# Side chains at a minibinder's interface with Vsr endonuclease

The target is very short patch repair endonuclease (Vsr), a bacterial enzyme that nicks DNA beside T:G mismatches.

Target sequence: MADVHDKATRSRNMAAIRATNTKSELIIRKGLHASGFRYRLHAKELPGKPDLVLAKYRAVVFINGCFWHGHDCHLFHWPATREEFWREKIGGNVARDERNLTELRNTGWRIALIWECALKGKARRSSGEVIDTLGRWLLTDDREIQIRGVQI

Starting minibinder, 89 residues: GNKYYLIDIIAPDSEDGEEIPTIEVYADEASARELAAAVAEDMPGFVVRLEYDPEGEFEEEGDDENQEEILDAMPVLRRTFDRINREAQ

Backbone model:
């Protein structure tokens, strides 16, 4: 018979996992806020549930893990086994991403994609550089930007 | 007690053996090591390493969507994760 007090203890003791883009998201959020930008987080009503929405600039920001989103960069490699499963999984993610971006474009949103390789690994840029680039883009009328790691 | 860890994954054909953190983990050390081993079984050919993350934190309670997506892709990880949490009750 379960005890109500045990539920609180079990919740604290329970293991949890998630994708690592949380840290990348925090870097971008803190940098933009320090630069004077304001935003909403995790707008689930918009296609693709952008990580940040900056309504003043009609802009959305996606912070994407390079493996899970199939980015064409040095951090992406196909797993060696279960090829059909991974091809369907990653390919489905890529197709969904393209559909979401198309819908956002068609409804007048400006789109920034920040790839994990820009913030982690040997090809990473400084976080200050990424924040400055994103901030400058926000102040333009340019429709889209992708920020990725330096070419190596 | 539970702490935060990162599971690093090194791609099989990476010229420099570069690793990136792929999965954040909140668990005791023994469980975190089991979870990393499960990831290695689900992703053969990759080098999987666990590292302690002293600055780790989970931002929001109840956001399980990201967790389920990972577990759906990794059957050994899901079985290990479910067992660990059954035993934590």
């Amino acid at each position: 018979m379960a005890d109500v007090h045990d539920k609180a203890t079990r919740s604290r003791n329970m293991a949890a996992i998630r994708a690592t883009n949380t840290k990348s998201e925090l870097i971008i959020r803190k940098g933009l806020h320090a630069s004077g930008f304001r935003y909403r987080l995790h707008a689930k009503e918009l296609p693709g549930k952008p990580d940040l929405v900056l309504a003043k600039y009609r802009a959305v920001v996606f912070i994407n893990g390079c493996f899970w989103h199939g980015h064409d960069c040095h951090l992406f490699h196909w797993p060696a086994t279960r090829e059909e499963f991974w091809r369907e999984k990653i390919g489905g993610n890529v197709a969904r991403d393209e559909r979401n971006l198309t819908e956002l474009r068609n409804t007048g949103w400006r789109i920034a994609l920040i790839w994990e390789c820009a913030l982690k690994g040997k090809a990473r840029r400084s976080s200050g550089e990424v924040i400055d680039t994103l901030g400058r883009w926000l102040l333009t009328d340019d429709r889209e930007i992708q920020i990725r790691g330096v070419q190596i | 007690g539970n702490k935060y860890y990162l599971i690093d994954i090194i791609a099989p054909d990476s010229e420099d053996g570069e690793e990136i953190p792929t999965i954040e983990v909140y668990a005791d050390e023994a469980s975190a090591r089991e979870l990393a081993a499960a990831v290695a079984e689900d992703m053969p050919g990759f080098v999987v390493r666990l590292e302690y993350d002293p600055e780790g934190e989970f931002e929001e309670e109840g956001d399980d969507e990201n967790q389920e997506e990972i577990l759906d892709a990794m059957p050994v990880l899901r079985r290990t994760f479910d067992r660990i949490n059954r035993e934590a009750q």

The site includes a short target strand, A16 to R18, which pairs with the binder's second strand. Around it lie the target's R12 to A15 segment, the aromatic residues F67 and W68, a stretch from H74 to W86, and a loop from K120 to K122.

All structures and binding changes described here are a computer model's predictions, not experimental observations. Each candidate is made from the best design so far, the incumbent, and compared with it.

## The target's loops

Q: What does G45→D do in a binder loop?

A: The modelled interface improves. Glycine has no stable contact with the target, whereas aspartate rests against target P79 and A80 and hydrogen-bonds to the A80 backbone. A short polar side chain seems to suit this exposed backbone, even though binder P12 loses contact with target H77. The substitution is kept.

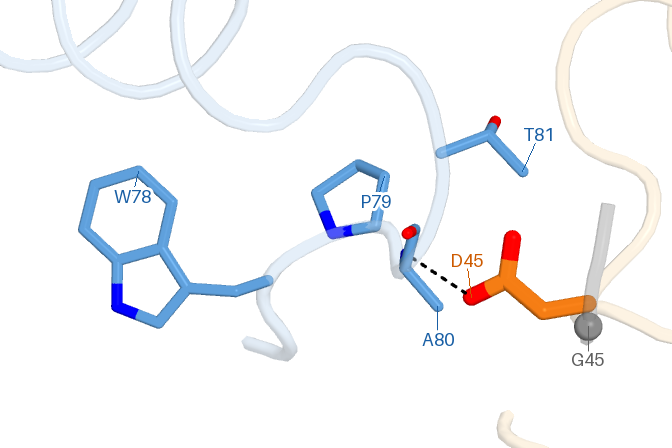
G45→D beside target P79 and A80, with the old side chain gray, the new one orange and target residues blue. Here and below, any dashes link polar atoms that lie close in one sampled model; a bond that most other predictions lack is treated as absent in the text.

Q: How does D45→F fare at the same position?

A: This candidate is far less likely to bind, by the model. No reliable bound arrangement emerges, so its contacts cannot be read. Phenylalanine's side chain cannot hydrogen-bond to target A80 and may be too bulky here. Binder D45 stays.

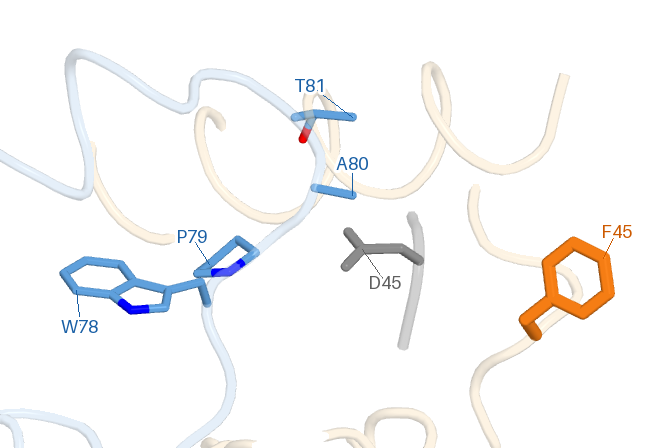
D45→F near target P79 and A80, with the variant laid onto the earlier design's pose.

Q: What follows from P21→M in the binder's second strand?

A: The candidate is predicted to bind more tightly. Proline only grazes target E116, while methionine lies against target F67 and W68, and neighbouring binder I20 also reaches F67. A flexible nonpolar chain probably fits these rings well, outweighing binder E18's lost salt bridge to target K122. This becomes the incumbent.

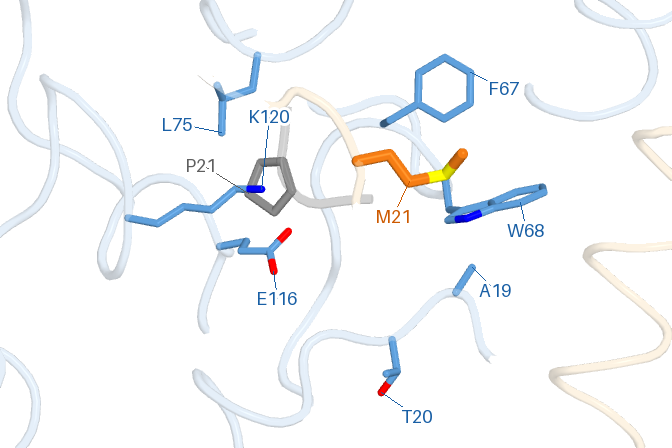
P21→M with target residues including F67, W68 and E116.

## Along the target's strand

Q: Does N85→Q in the binder's third helix matter?

A: It is predicted to be harmless, with no clear gain. Both amides touch target M14 and A15 and hydrogen-bond to the A15 backbone, so the extra length appears to add nothing. The incumbent keeps N85.

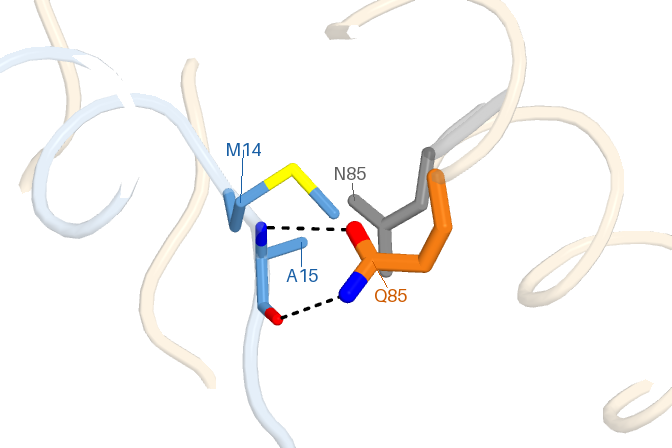
N85→Q beside target M14 and A15.

Q: What about a larger ring in a binder loop, F58→W?

A: The modelled interface is about as good as before. Tryptophan covers target A16, I17 and R18 just as phenylalanine does, suggesting that either ring serves. Binder F58 is retained.

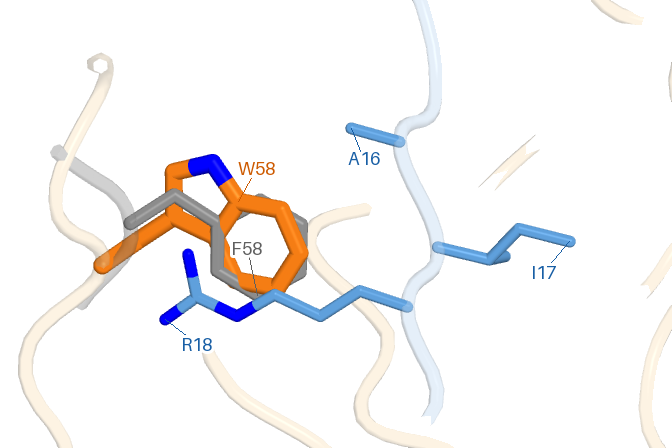
F58→W with target A16, I17 and R18.

Q: What happens with I23→L/I70→V, in the binder's second strand and second helix?

A: Together they are predicted to improve binding. Binder I23 only skims the target strand, but L23 settles against target I17 and A19. The smaller V70 gives up target I17 while keeping R18 and A19. The pair may share this nonpolar space better, though neither can be credited alone. Both are carried forward.

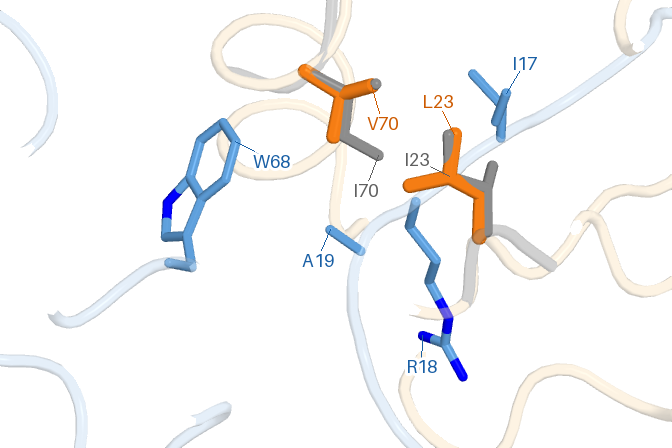
I23→L/I70→V around target I17, R18, A19 and W68.

## The flanks of the strand

Q: How does the binder respond to N2→W/E69→W, near its N-terminus and in its second helix?

A: The modelled interface deteriorates sharply. Binder N2 hydrogen-bonds to the backbone of target R12, N13 and M14, whereas W2 merely lies against N13 to A15. Binder E69 has a hydrogen bond to target W68 and a salt bridge to R96, which W69 trades for contacts with target K89. Either loss of polar partners could be responsible. The incumbent stands.

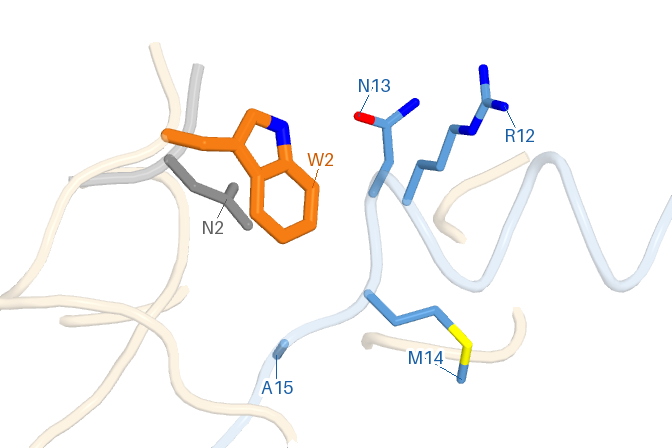
N2→W beside target R12 to A15.

Q: What comes of introducing charges with F58→D/L77→K?

A: Much weaker binding is predicted, and the binder shifts on the target. D58 loses the ring's contacts with target A16 and R18, while K77, in the binder's third helix, leaves target I17 for W68. Charged groups probably replace this nonpolar cover poorly, but their separate effects are unknown. Neither is kept.

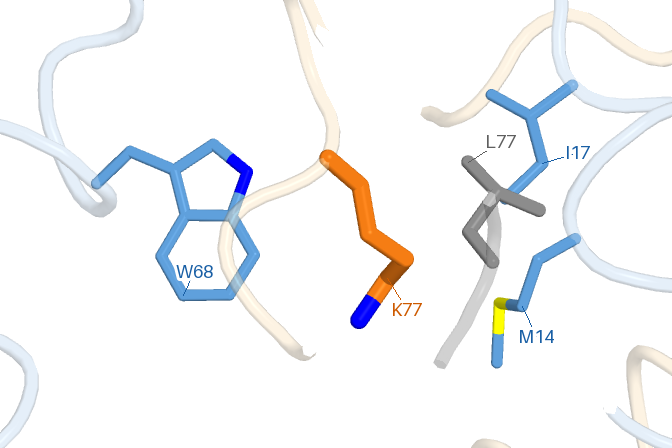
L77→K with target M14, I17 and W68, with the old binder laid onto the new pose.

Q: And E69→L/D72→K, both in the binder's second helix?

A: The pair is predicted to be very harmful. Leucine forfeits glutamate's bonds to target W68 and R96, while binder position 72 hardly reaches target F85 before or after. The lost bonds are a plausible cause, although making this helix more positive near target K89 and R96 may also matter. Both acidic residues stay.

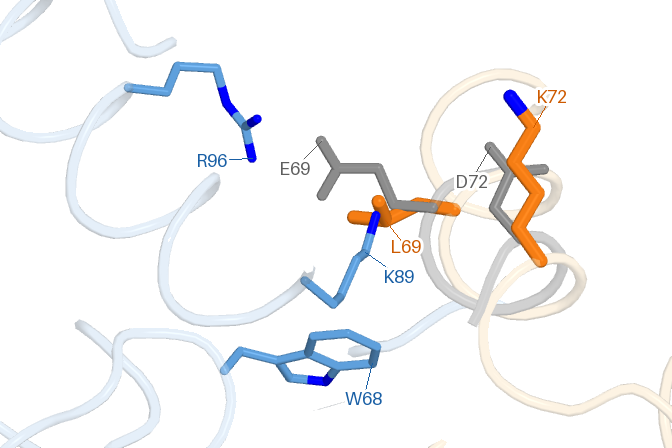
E69→L/D72→K near target W68, K89 and R96.

Q: What is the effect of N2→L/D42→N?

A: This combination is predicted to impair binding. Leucine touches target N13 and M14 without asparagine's hydrogen bonds to their backbone. In the binder's first helix, position 42 also loses the hydrogen bond from its own backbone to target R82. Either loss may contribute, and the incumbent is unchanged.

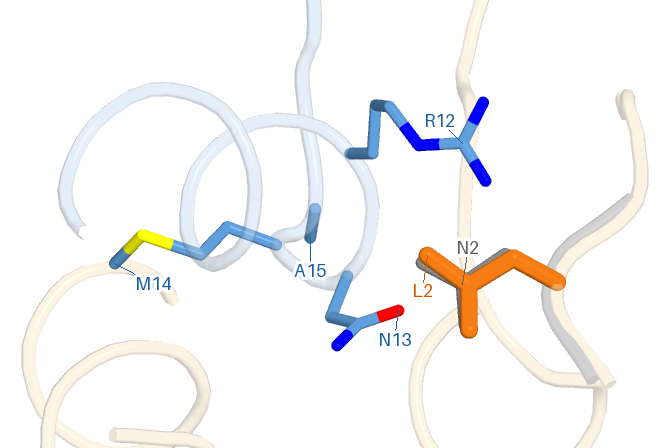
N2→L beside target R12 to A15.

## The nonpolar patches

Q: Where does I20→F/G62→L lead?

A: The candidate is predicted to bind much more weakly. In the binder's second strand, F20 keeps target F67 but exchanges L75 for H77. In a binder loop, L62 reaches target R10, where glycine only brushed K44. These contacts do not readily explain so large a drop; crowding by the ring or loss of glycine's flexibility might. Neither substitution is adopted.

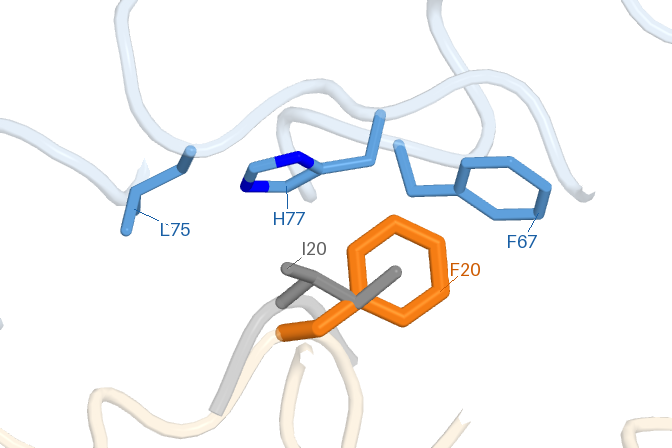
I20→F with target F67, L75 and H77.

Q: What does A73→L do in the binder's second helix?

A: The modelled interface deteriorates. Alanine nestles against target W68, F85 and W86, while leucine keeps the tryptophans but trades F85 for K89. Binder E18 and E24 also lose hydrogen bonds, suggesting that the added bulk nudges the wider interface. Binder A73 remains.

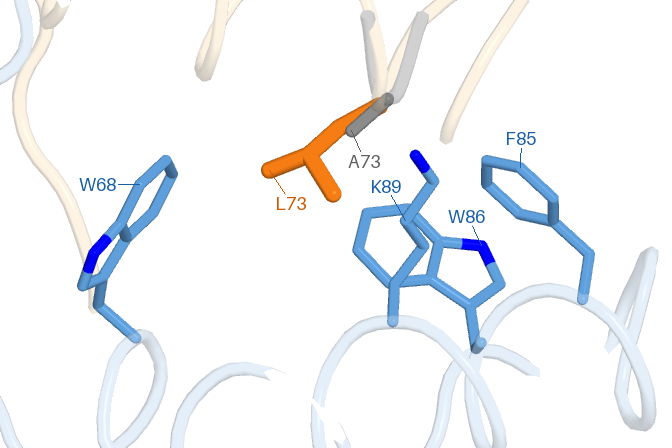
A73→L among target W68, F85, W86 and K89.

Q: How does L77→Y compare with the incumbent?

A: By the model, it is much less likely to bind. Tyrosine still touches target I17, but binder L23 no longer does, and binder N2 loses its bonds to the backbone of target N13 and M14. Taken with the lysine candidate, this suggests that position 77 favors a nonpolar side chain of moderate size. Leucine stays.

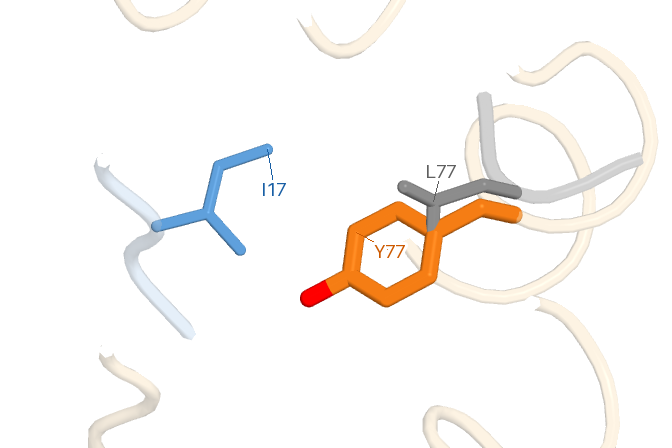
L77→Y beside target I17.

Q: What results from D45→L/F81→I?

A: A severe impairment of binding is predicted, and the model cannot place the binder with confidence. Leucine lacks the polar group that D45 offers target A80, and isoleucine lacks the ring that F81, in the binder's third helix, lays across target A15 to I17. Both may contribute, and the pair is set aside.

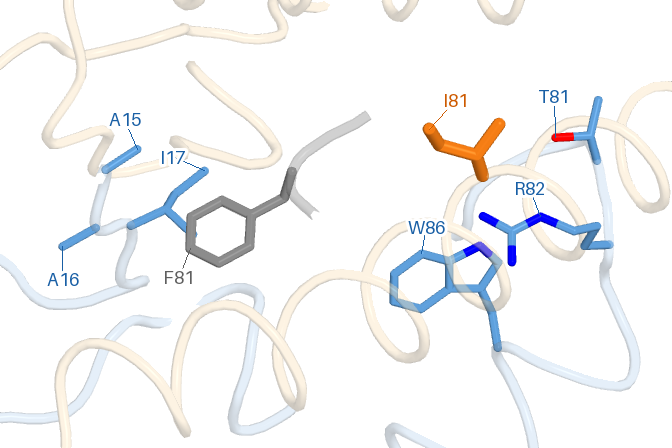
F81→I with target residues including A15, A16 and I17, with the variant laid onto the earlier design's pose.

## Polar edges and the strand's face

Q: What does E18→N change in a binder loop?

A: It is predicted to be harmful. Asparagine preserves the hydrogen bond to target H74 and the contacts with L75 and G121, but loses the bond to the target K122 backbone. Glutamate's reach, or its charge beside this lysine-bearing loop, probably matters. The incumbent keeps E18.

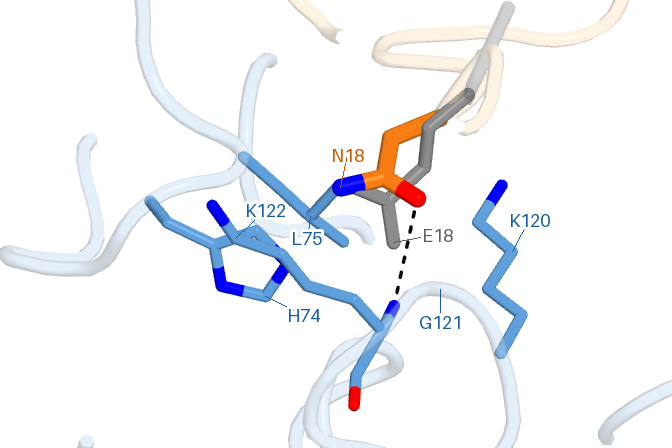
E18→N with target H74, L75 and K120 to K122.

Q: Does lengthening an acidic loop residue, D63→E, make a difference?

A: Predicted binding is essentially unchanged. Aspartate scarcely reaches target R18, whereas glutamate forms a salt bridge with it. That arginine already pairs with binder E24, so another partner may add little. Binder D63 is retained.

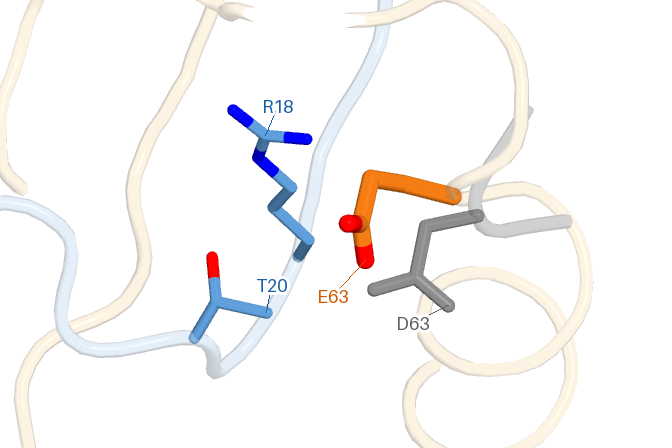
D63→E near target R18 and T20.

Q: How does F81→V fare?

A: The candidate is predicted to bind more weakly. Phenylalanine spans target A15, A16 and I17, while valine makes only glancing contact with A15 and I17. The smaller side chain probably leaves this surface poorly covered. Binder F81 stays.

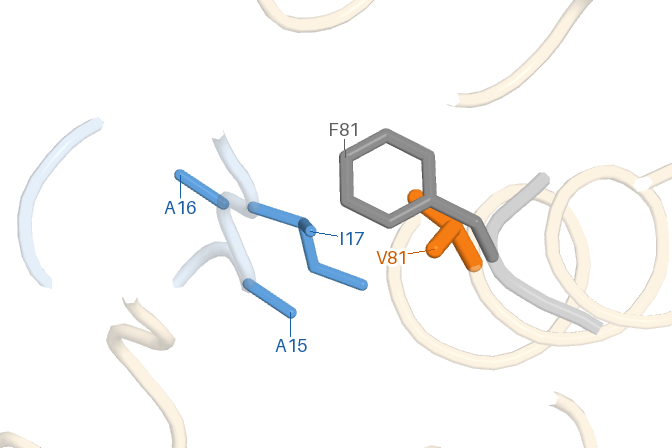
F81→V beside target A15, A16 and I17.

## The whole interface

The best design overall carries P21→M/I23→L/G45→D/I70→V. It is predicted to bind much more tightly than the starting design, and its interface is modelled with confidence.

Final sequence: GNKYYLIDIIAPDSEDGEEIMTLEVYADEASARELAAAVAEDMPDFVVRLEYDPEGEFEEEGDDENQEEVLDAMPVLRRTFDRINREAQ

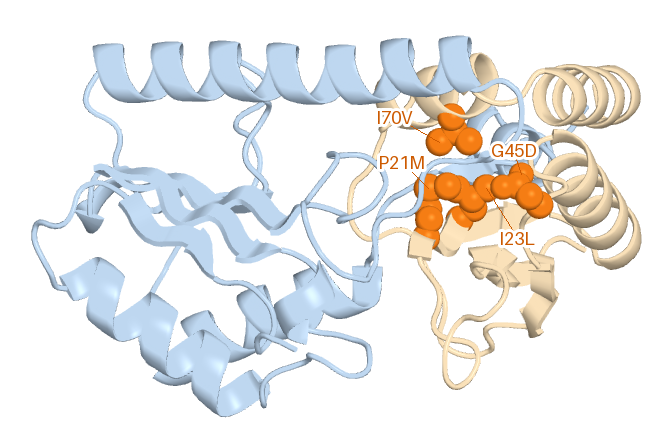
The final complex, with the target pale blue, the binder pale orange and side chains that differ from the start as orange spheres.

The predictions favor a binder that pairs its backbone with the target strand, here through binder E24 and Y26, and surrounds target A15 to A19 with well-fitted nonpolar side chains. In the binder, that means L23 together with V70, leucine at 77, a broad ring at 81, and either phenylalanine or tryptophan at 58. Against the target's aromatic residues, the model prefers flexible methionine at binder position 21 and small alanine at 73.

Around this core, the predictions favor polar side chains that reach the target's backbone: aspartate at binder position 45, glutamate at 18 and either amide at 85. Binder N2 and E69 also appear worth keeping, as do I20 and G62, although the evidence for these comes only from paired substitutions. The model's results argue against extra bulk at binder positions 73 and 77, large nonpolar residues at 45, a small residue at 81, and charges placed together at 58 and 77.